# Fitting a nanobody to the surface of RsfS

The surface this nanobody covered on its target, the ribosomal silencing factor RsfS from Chloroflexota, was a stretch of beta sheet bordered by loops and helical segments. Aromatic and aliphatic side chains lay across it, alongside acidic groups and exposed backbone. Nobody measured binding here, and every structure and outcome below came from computation.

The target sequence: MNQSLRDAAQDARLAVDLASEAIASDILLLDISTSSDFADYFVIMSASSVRQINSLSESIDKGLRDSGLTRHHKEGIASSGWVLLDFGDLIIHIFGIEQREHYNLESAWSQATEVIRLQ

The starting nanobody: QVQLVESGGGLVQPGGSLRLSCAASGFTVSSSLMYWVRQAPGKGPEWLSHMLGIRGIKKYTDSVKGRFTISRDNAKNTLYLQMNSLKPDDTAVYYCVAKPMDGPPGEYWGQGTQVTVSS

The predicted pose of the binder on its target:
Amino acid sequence: MNQSLRDAAQDARLAVDLASEAIASDILLLDISTSSDFADYFVIMSASSVRQINSLSESIDKGLRDSGLTRHHKEGIASSGWVLLDFGDLIIHIFGIEQREHYNLESAWSQATEVIRLQ
Amino acid sequence: QVQLVESGGGLVQPGGSLRLSCAASGFTVSSSLMYWVRQAPGKGPEWLSHMLGIRGIKKYTDSVKGRFTISRDNAKNTLYLQMNSLKPDDTAVYYCVAKPMDGPPGEYWGQGTQVTVSS
């Protein structure tokens, strides 16, 4: 049996689990592969404070790194209410609750397939 | 301090091409969610295309997919819209819109540039 490299879907599900364990709210996994040549999945979540944005960023980064996935880039700053972690085929978005509505990222990809939604 | 200045609009015959430019200051185009939006007379705004982050993740609305190309020059901090195979229905004021990730929070609009497609 072929020992395949793990795929981005498995990495995306791990990111959802990490976010849930770190008590992020309103966690959304979108399949954007039909609308992007550069990434396959968005994982979007809400945090209640700047401190929680930083904590989620660190926890998810560590959890994915421990599983063998290295971050390419980190963008944004927690005090602005939006941090982006770029793992290549998987991109993590951590928003403050109010900033999630303001940036409205999920409506920009409204035709993407919603794979998972956790409250 | 955030400023967006569009240029490159004009009168063009059907089937022609134009390239719009949006020179940005006060934030970094590559660390932002950038849009092109148009508004035709008597219609609401239509979001055409957007580009996100350092990787430049792009999306197009169906009406322009295959004809329009969003791009940027990070050294010039400038966003572009290459418009090919123009049709009379493309006649509108075209706006550059930004939601910076690491600049002042907000949604920022340029003044717009008129594109007229007529024989």

Residues are numbered sequentially along each chain, without an antibody numbering scheme. Each variant made a single substitution in the incumbent, the best design up to that point, and was compared with it.

## CDR2 and the sheet beneath it

Arginine in place of Lys59 was predicted to be affinity-neutral. The CDR2 lysine had rested against the target's Ser35 and Trp109, and arginine kept those contacts while reaching Gln111 with a hydrogen bond. An exposed hydrogen bond competes with water, which may be why it added so little. The starting design remained the incumbent.

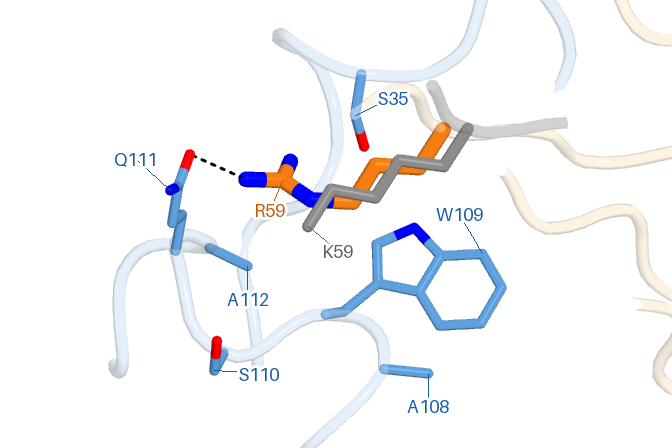
Arginine (orange) in place of Lys59 (gray), with target residues in blue, including Ser35, Trp109 and Gln111. Throughout, dashed lines are the polar contacts of just the one model drawn; the text follows the consensus of the predictions, so the two can differ.

Leucine in place of Ile57 improved predicted affinity for the target. This CDR2 isoleucine had touched the target's Ile91, whereas leucine also met Phe38 and Phe42. The side chains are the same size, so moving the branch farther from the backbone probably gave a better fit to this hydrophobic cluster. Leu57 was carried forward.

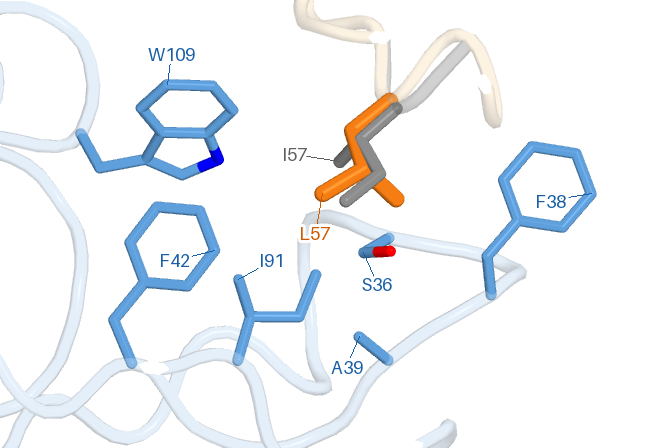
Leucine in place of Ile57, beside the target's Phe38, Phe42 and Ile91.

Proline in place of Leu52 rendered the nanobody a far less potent binder in the prediction. Leucine had lain against the target's Trp82 and Trp109; with proline, the nanobody could not be placed reliably. Proline has less reach and restricts the backbone, either of which might have unsettled CDR2. Leu52 stayed.

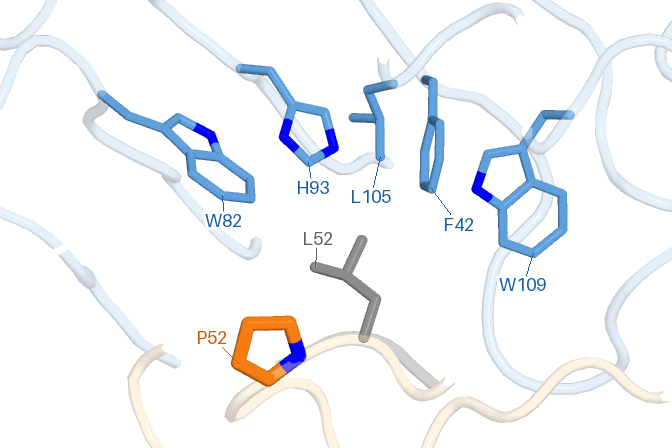
Proline in place of Leu52, with the target's Trp82, Leu105 and Trp109.

## CDR3 and CDR1 around the target's Trp82 and Tyr103

For threonine in place of Met101, computed binding was far lower. In CDR3, methionine had contacted the target's Glu75, Trp82 and Leu84 while its backbone hydrogen-bonded to Ser80. The variant gave no trustworthy arrangement to inspect, but a short, polar side chain would plausibly struggle to cover the same patch. It was discarded.

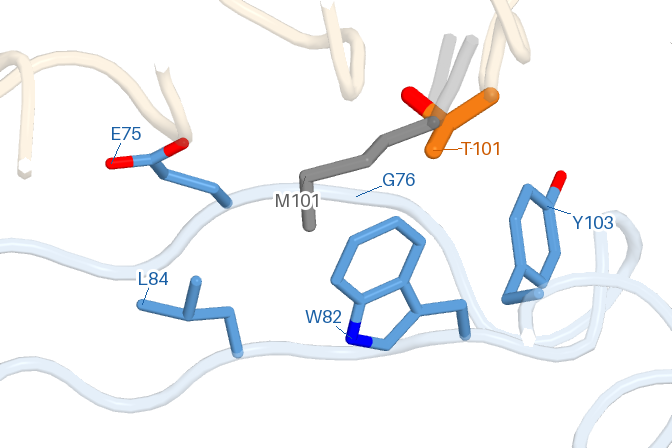
Threonine in place of Met101, near the target's Glu75, Trp82 and Leu84.

With isoleucine in place of Leu33, predicted binding went down. Both side chains reached from CDR1 to the target's Trp82. Nearby, however, the binder's His50 lost its hydrogen bond to the target backbone at Ala108, and its Leu52 came away from target Trp109. Branching closer to the backbone may have disturbed these neighbors, and the incumbent kept its leucine.

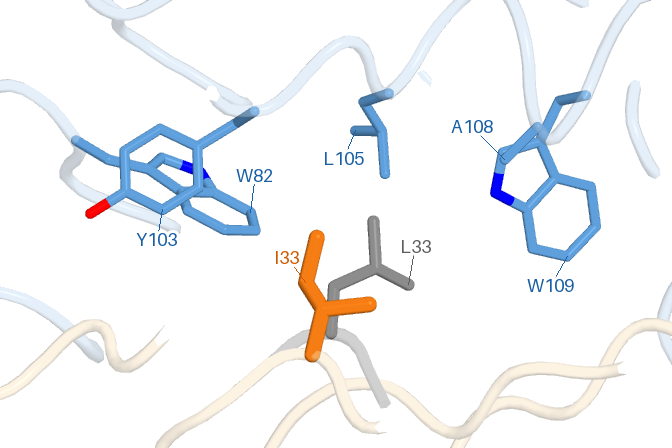
Isoleucine in place of Leu33, with the target's Trp82, Ala108 and Trp109.

Serine in place of Glu107 came out as affinity-reducing in the model and was dropped. Either residue at this CDR3 position only grazed the target's His102. The substitution removed a negative charge, but the contacts did not explain the decline.

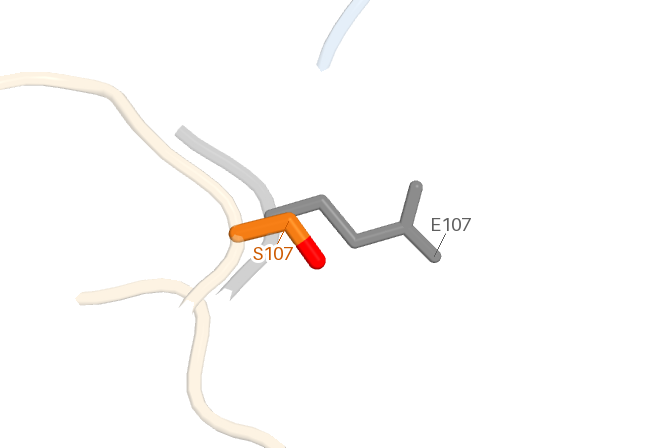
Serine in place of Glu107, with no target residue close enough to draw.

Phenylalanine in place of Met101 greatly weakened predicted affinity. The ring met the target's Glu75, Trp82 and Leu84, as methionine had, and added Gly76, but the backbone bond to Ser80 disappeared. The binder's His50 also lost its bond to target Ala108 and its contact with Trp109, while binder Gly106 lost its backbone bond to target His102. Perhaps the rigid ring could be accommodated only by shifting the surrounding interface. Methionine was retained.

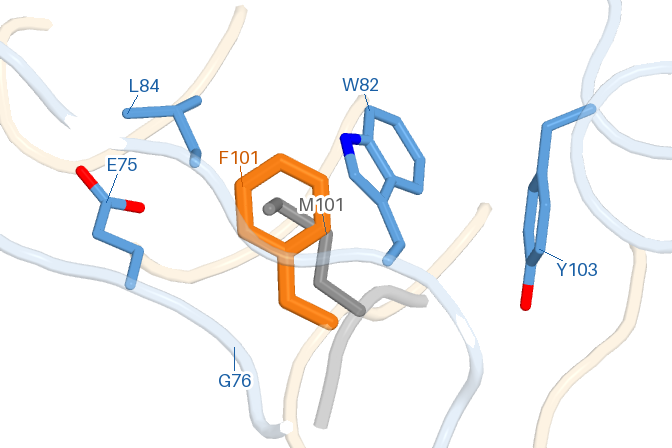
Phenylalanine in place of Met101, beside the target's Glu75, Gly76, Trp82 and Leu84.

Asparagine in place of Lys99 made the modelled binding much less potent and was rejected. The CDR3 lysine had lain along the target's Tyr103 and hydrogen-bonded to its backbone. Asparagine may be too short to do both jobs, although the variant's structure was too uncertain to show this.

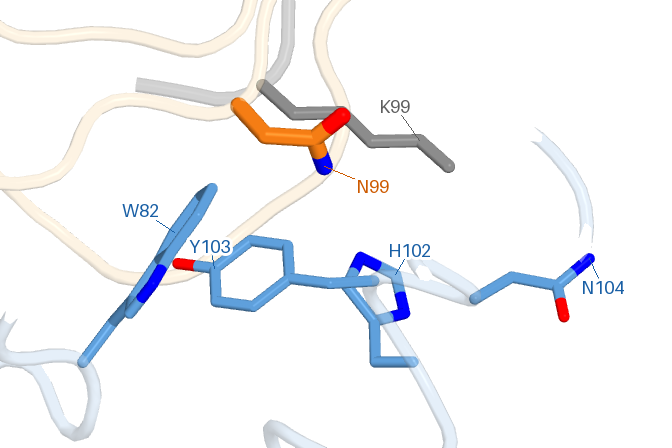
Asparagine in place of Lys99, near the target's His102 and Tyr103.

## The rim and the center of the interface

For asparagine in place of Lys59, predicted binding was higher, and the variant became the incumbent. Lysine had by now been contacting only the target's Ser35, while asparagine lightly brushed Ser35, Ala108, Trp109 and Gln111. Elsewhere, the binder's Lys99 gained a hydrogen bond to the target backbone at His102. A compact, neutral residue may have let the surfaces settle together more comfortably.

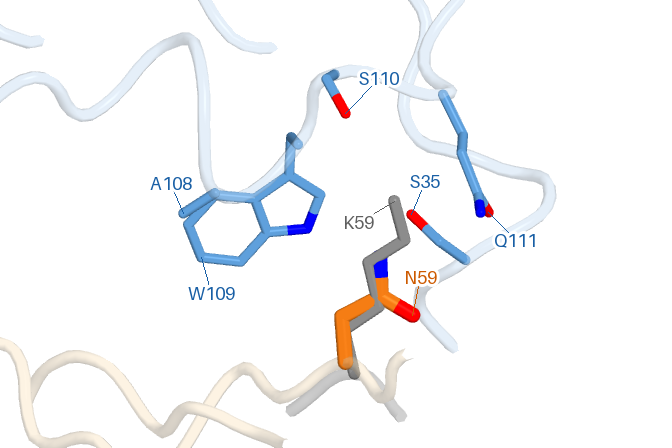
Asparagine in place of Lys59, with the target's Ser35, Ala108, Trp109 and Gln111.

With alanine in place of Thr28, computed binding stayed put. Neither residue made a lasting contact with the target from this part of CDR1, so there was apparently little to gain or lose. Threonine remained.

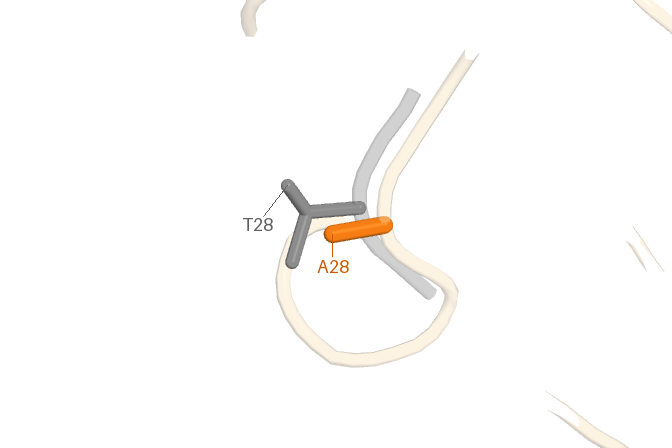
Alanine in place of Thr28, with no target residue near enough to appear.

Glutamine in place of Met101 was predicted to be strongly affinity-reducing. It kept methionine's contacts with the target's Gly76 and Trp82 but lost Glu75, Leu84 and the backbone bond to Ser80. The binder's Asn59 gained a bond to the target backbone at Ala108, while its Leu57 left target Ile91. Glutamine is about as long as methionine, which suggests that the site also needed nonpolar character. The incumbent stood.

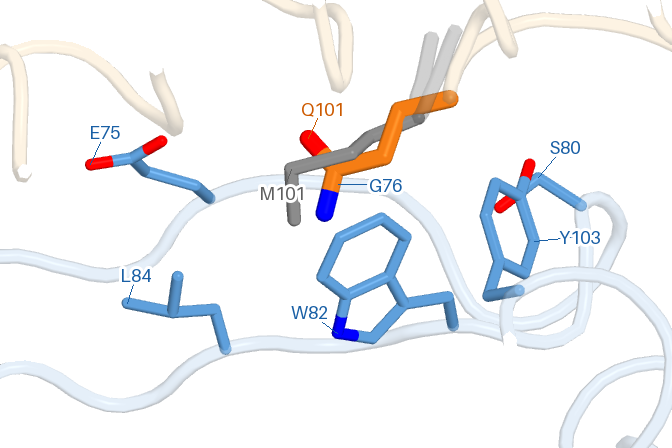
Glutamine in place of Met101, near the target's Gly76, Ser80, Trp82 and Leu84.

Arginine in place of Tyr35 improved the expected affinity and was carried forward. The CDR1 tyrosine had skimmed the target's Tyr103 and Ala108, and arginine made no consistent contact at all. New hydrogen bonds appeared elsewhere, from the binder's Asn59 to the target backbone at Ala108 and from its framework residue Asp62 to target Gln111. The benefit therefore seemed indirect, perhaps arising from how the nanobody sat on the target.

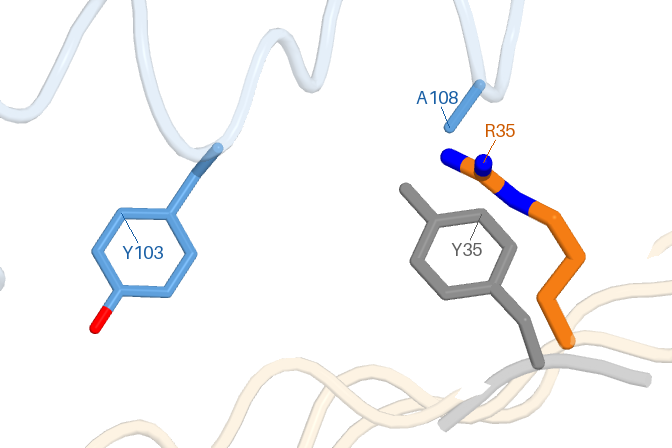
Arginine in place of Tyr35, with the target's Tyr103 and Ala108.

## CDR3 beside the target's Ser80

Proline in place of Met101 left the binder far less potent in the model. Methionine's contacts with the target's Glu75, Trp82 and Leu84 gave way to faint touches on Ser80 and Tyr103, and the binder's Leu52 also lost target Leu84. Proline is short and lacks a backbone NH, which could account for both the missing packing and the vanished bond to Ser80. It was not kept.

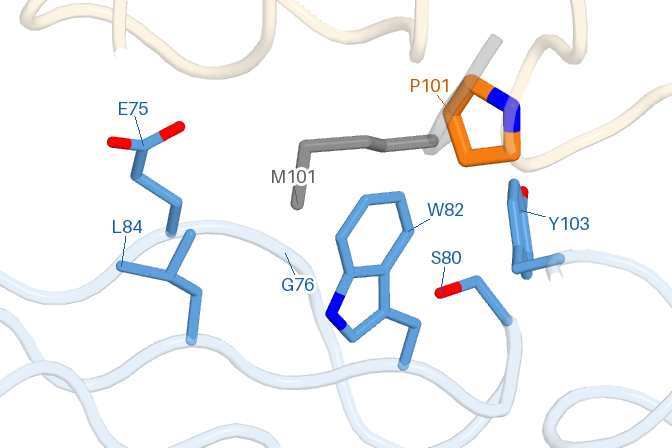
Proline in place of Met101, near the target's Ser80, Trp82 and Tyr103.

For isoleucine in place of Met101, predicted binding was lower, though the drop was milder than with the earlier replacements here. Isoleucine held on to the target's Glu75 and Trp82 but lost Leu84 and the Ser80 bond. Its hydrophobic, nonaromatic side chain may have been a partial stand-in for methionine.

Contacts shifted along CDR3 as well. The binder's Asp102 bonded to the target backbone at Gly76, its Pro105 met target Ser80, and its Gly106 backbone bonded to target Tyr103, while its Lys99 lost the bond to target His102. Met101 stayed in the incumbent.

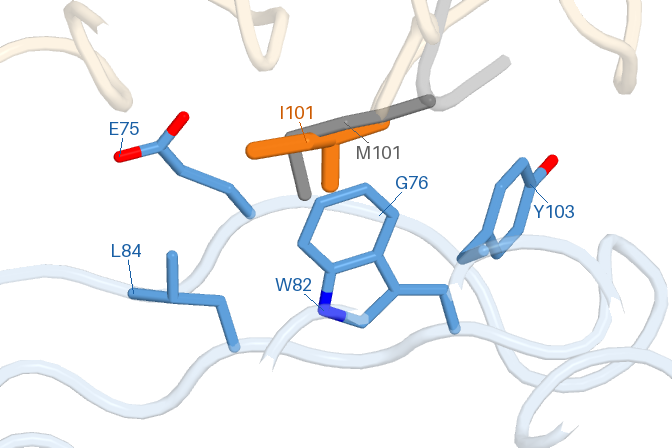
Isoleucine in place of Met101, beside the target's Glu75, Trp82 and Leu84.

## CDR2 at the target's Ala108 loop

With lysine in place of Asn59, restoring the starting residue, computed binding fell sharply. Asparagine had bonded to the backbone of the target's Ala108 and leaned on Trp109, whereas lysine lay against Ser35. The binder's His50, Leu52 and Asp62 lost their respective links to target Trp109, Leu84 and Gln111, although its Pro105 gained target Ser80. Asn59 was retained, and seemed to matter more now that the binder carried Arg35.

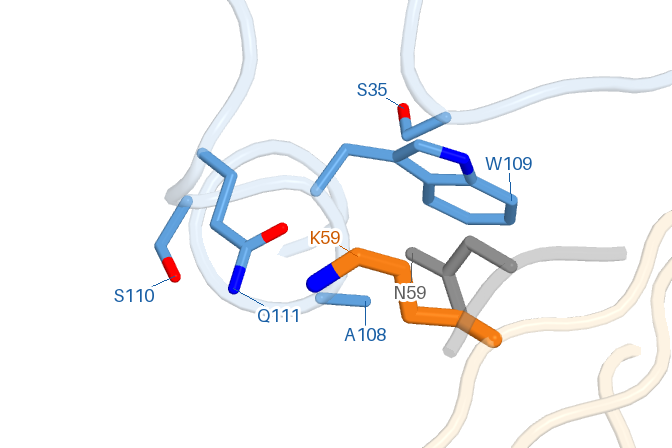
Lysine in place of Asn59, with the target's Ser35, Ala108 and Trp109.

Tyrosine in place of Asn59 was modelled as strongly affinity-reducing and was set aside. It rested on the target's Ala108 and Trp109 but lacked asparagine's hydrogen bond to the Ala108 backbone. Extra bulk was apparently a poor exchange for a small, well-placed amide.

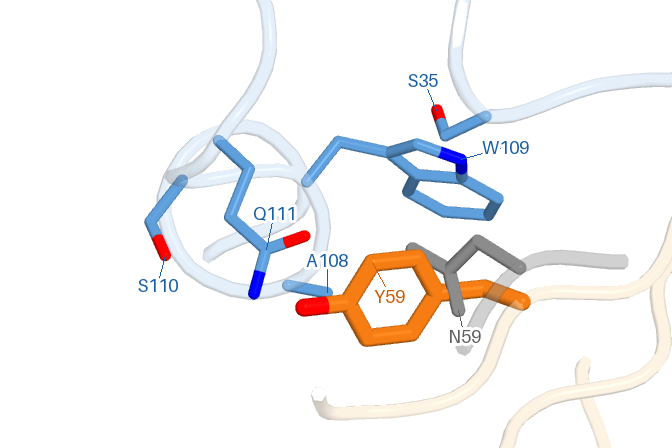
Tyrosine in place of Asn59, beside the target's Ala108 and Trp109.

## The target's flanking loops

Glutamine in place of Asp102 improved predicted affinity, giving a new incumbent. The CDR3 aspartate had made only glancing contact with the target's Gly76 and Ile77, while glutamine settled against Ile77. Its extra length probably helped, as might the removal of a negative charge near the target's Glu75.

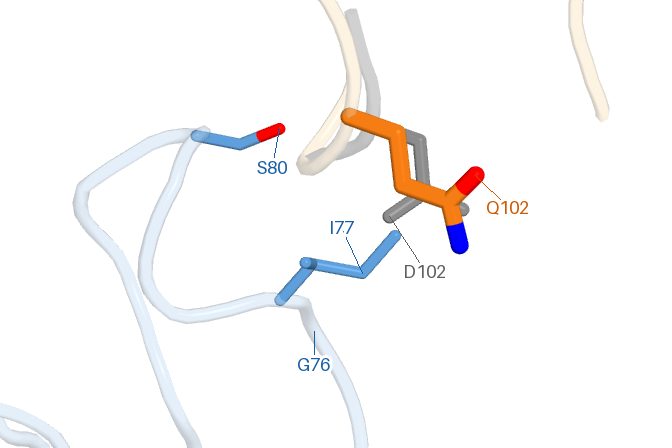
Glutamine in place of Asp102, with the target's Gly76, Ile77 and Ser80.

Glutamine in place of Arg35 rendered the predicted binding less potent, so arginine stayed. In this incumbent arginine just brushed the target's Ala108, and glutamine had no persistent contact. The binder's His50 and Lys99 lost their hydrogen bonds to the target backbone at Ala108 and His102, respectively. This again suggested that arginine acted by supporting other residues.

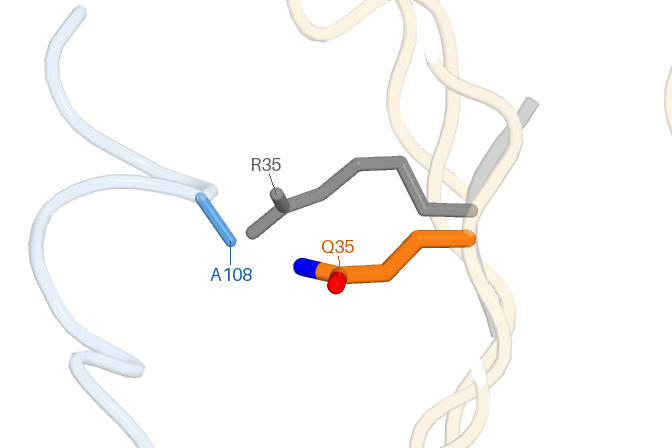
Glutamine in place of Arg35, with the target's Ala108.

For glutamine in place of Leu57, computed binding was far lower. Leucine had nestled among the target's Phe38, Phe42 and Ile91, but glutamine merely skimmed Ser36, Ala39, Phe42, Ile91 and Trp109. The binder's Ile54 and Arg55 gained contacts with target His73 and Asp86, respectively, while its His50 lost target Trp109. A polar amide was presumably ill suited to so oily a patch, and leucine was kept.

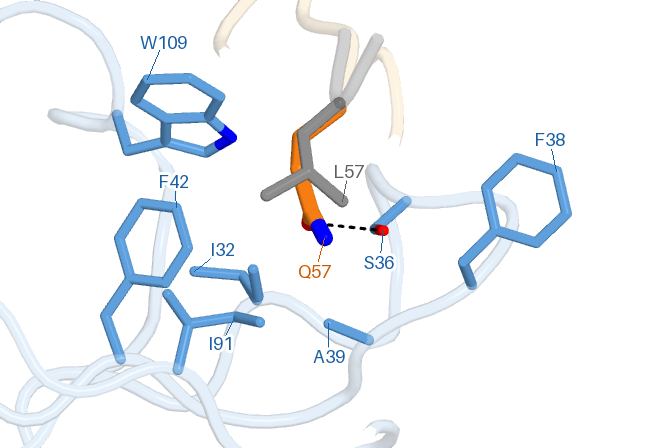
Glutamine in place of Leu57, near the target's Phe38, Phe42 and Ile91.

## The whole interface

The best design overall carried Arg35, Leu57, Asn59 and Gln102. It was predicted to bind far better than the starting nanobody, and its interface was modelled with confidence.

Its sequence: QVQLVESGGGLVQPGGSLRLSCAASGFTVSSSLMRWVRQAPGKGPEWLSHMLGIRGLKNYTDSVKGRFTISRDNAKNTLYLQMNSLKPDDTAVYYCVAKPMQGPPGEYWGQGTQVTVSS

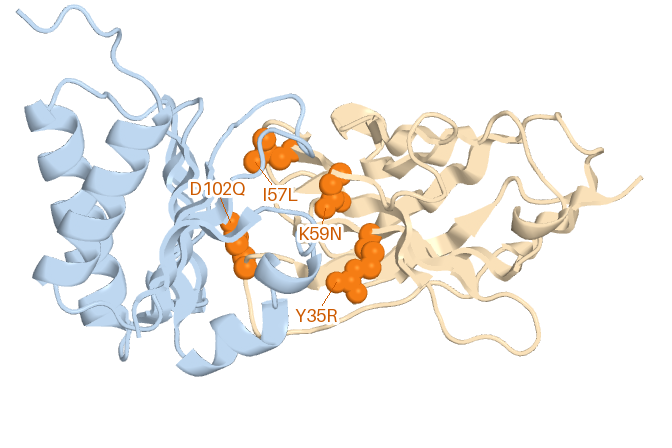
The final complex, with the target in pale blue, the binder in pale orange and the side chains that differ from the start as orange spheres.

The predictions favored aliphatic side chains of particular shapes over the target's hydrophobic face. That meant leucine at binder position 57 against target Phe38, Phe42 and Ile91, and leucines at binder positions 33 and 52 around target Trp82. At binder position 101, long, flexible methionine spanned target Glu75, Trp82 and Leu84 and beat every alternative tried.

Around that core, the models favored polar groups that could reach the target's backbone: the binder's Asn59 at target Ala108, and its Lys99 at target His102. They also preferred glutamine at binder position 102, beside target Ile77, and, for less direct reasons, the binder's Arg35 and Glu107. Its His50, Ile54 and Asp62 made further contacts, as did its Arg55 with a salt bridge to target Asp86, but these positions were never varied.

The binder substitutions to avoid, according to the predictions, were proline at 52 or 101, polar residues at 57 or 101, a ring or a branch at 101, isoleucine at 33, a shortened side chain at 99, and long or bulky residues at 59. This surface appeared to reward side chains that fitted their own site while leaving their neighbors' contacts intact.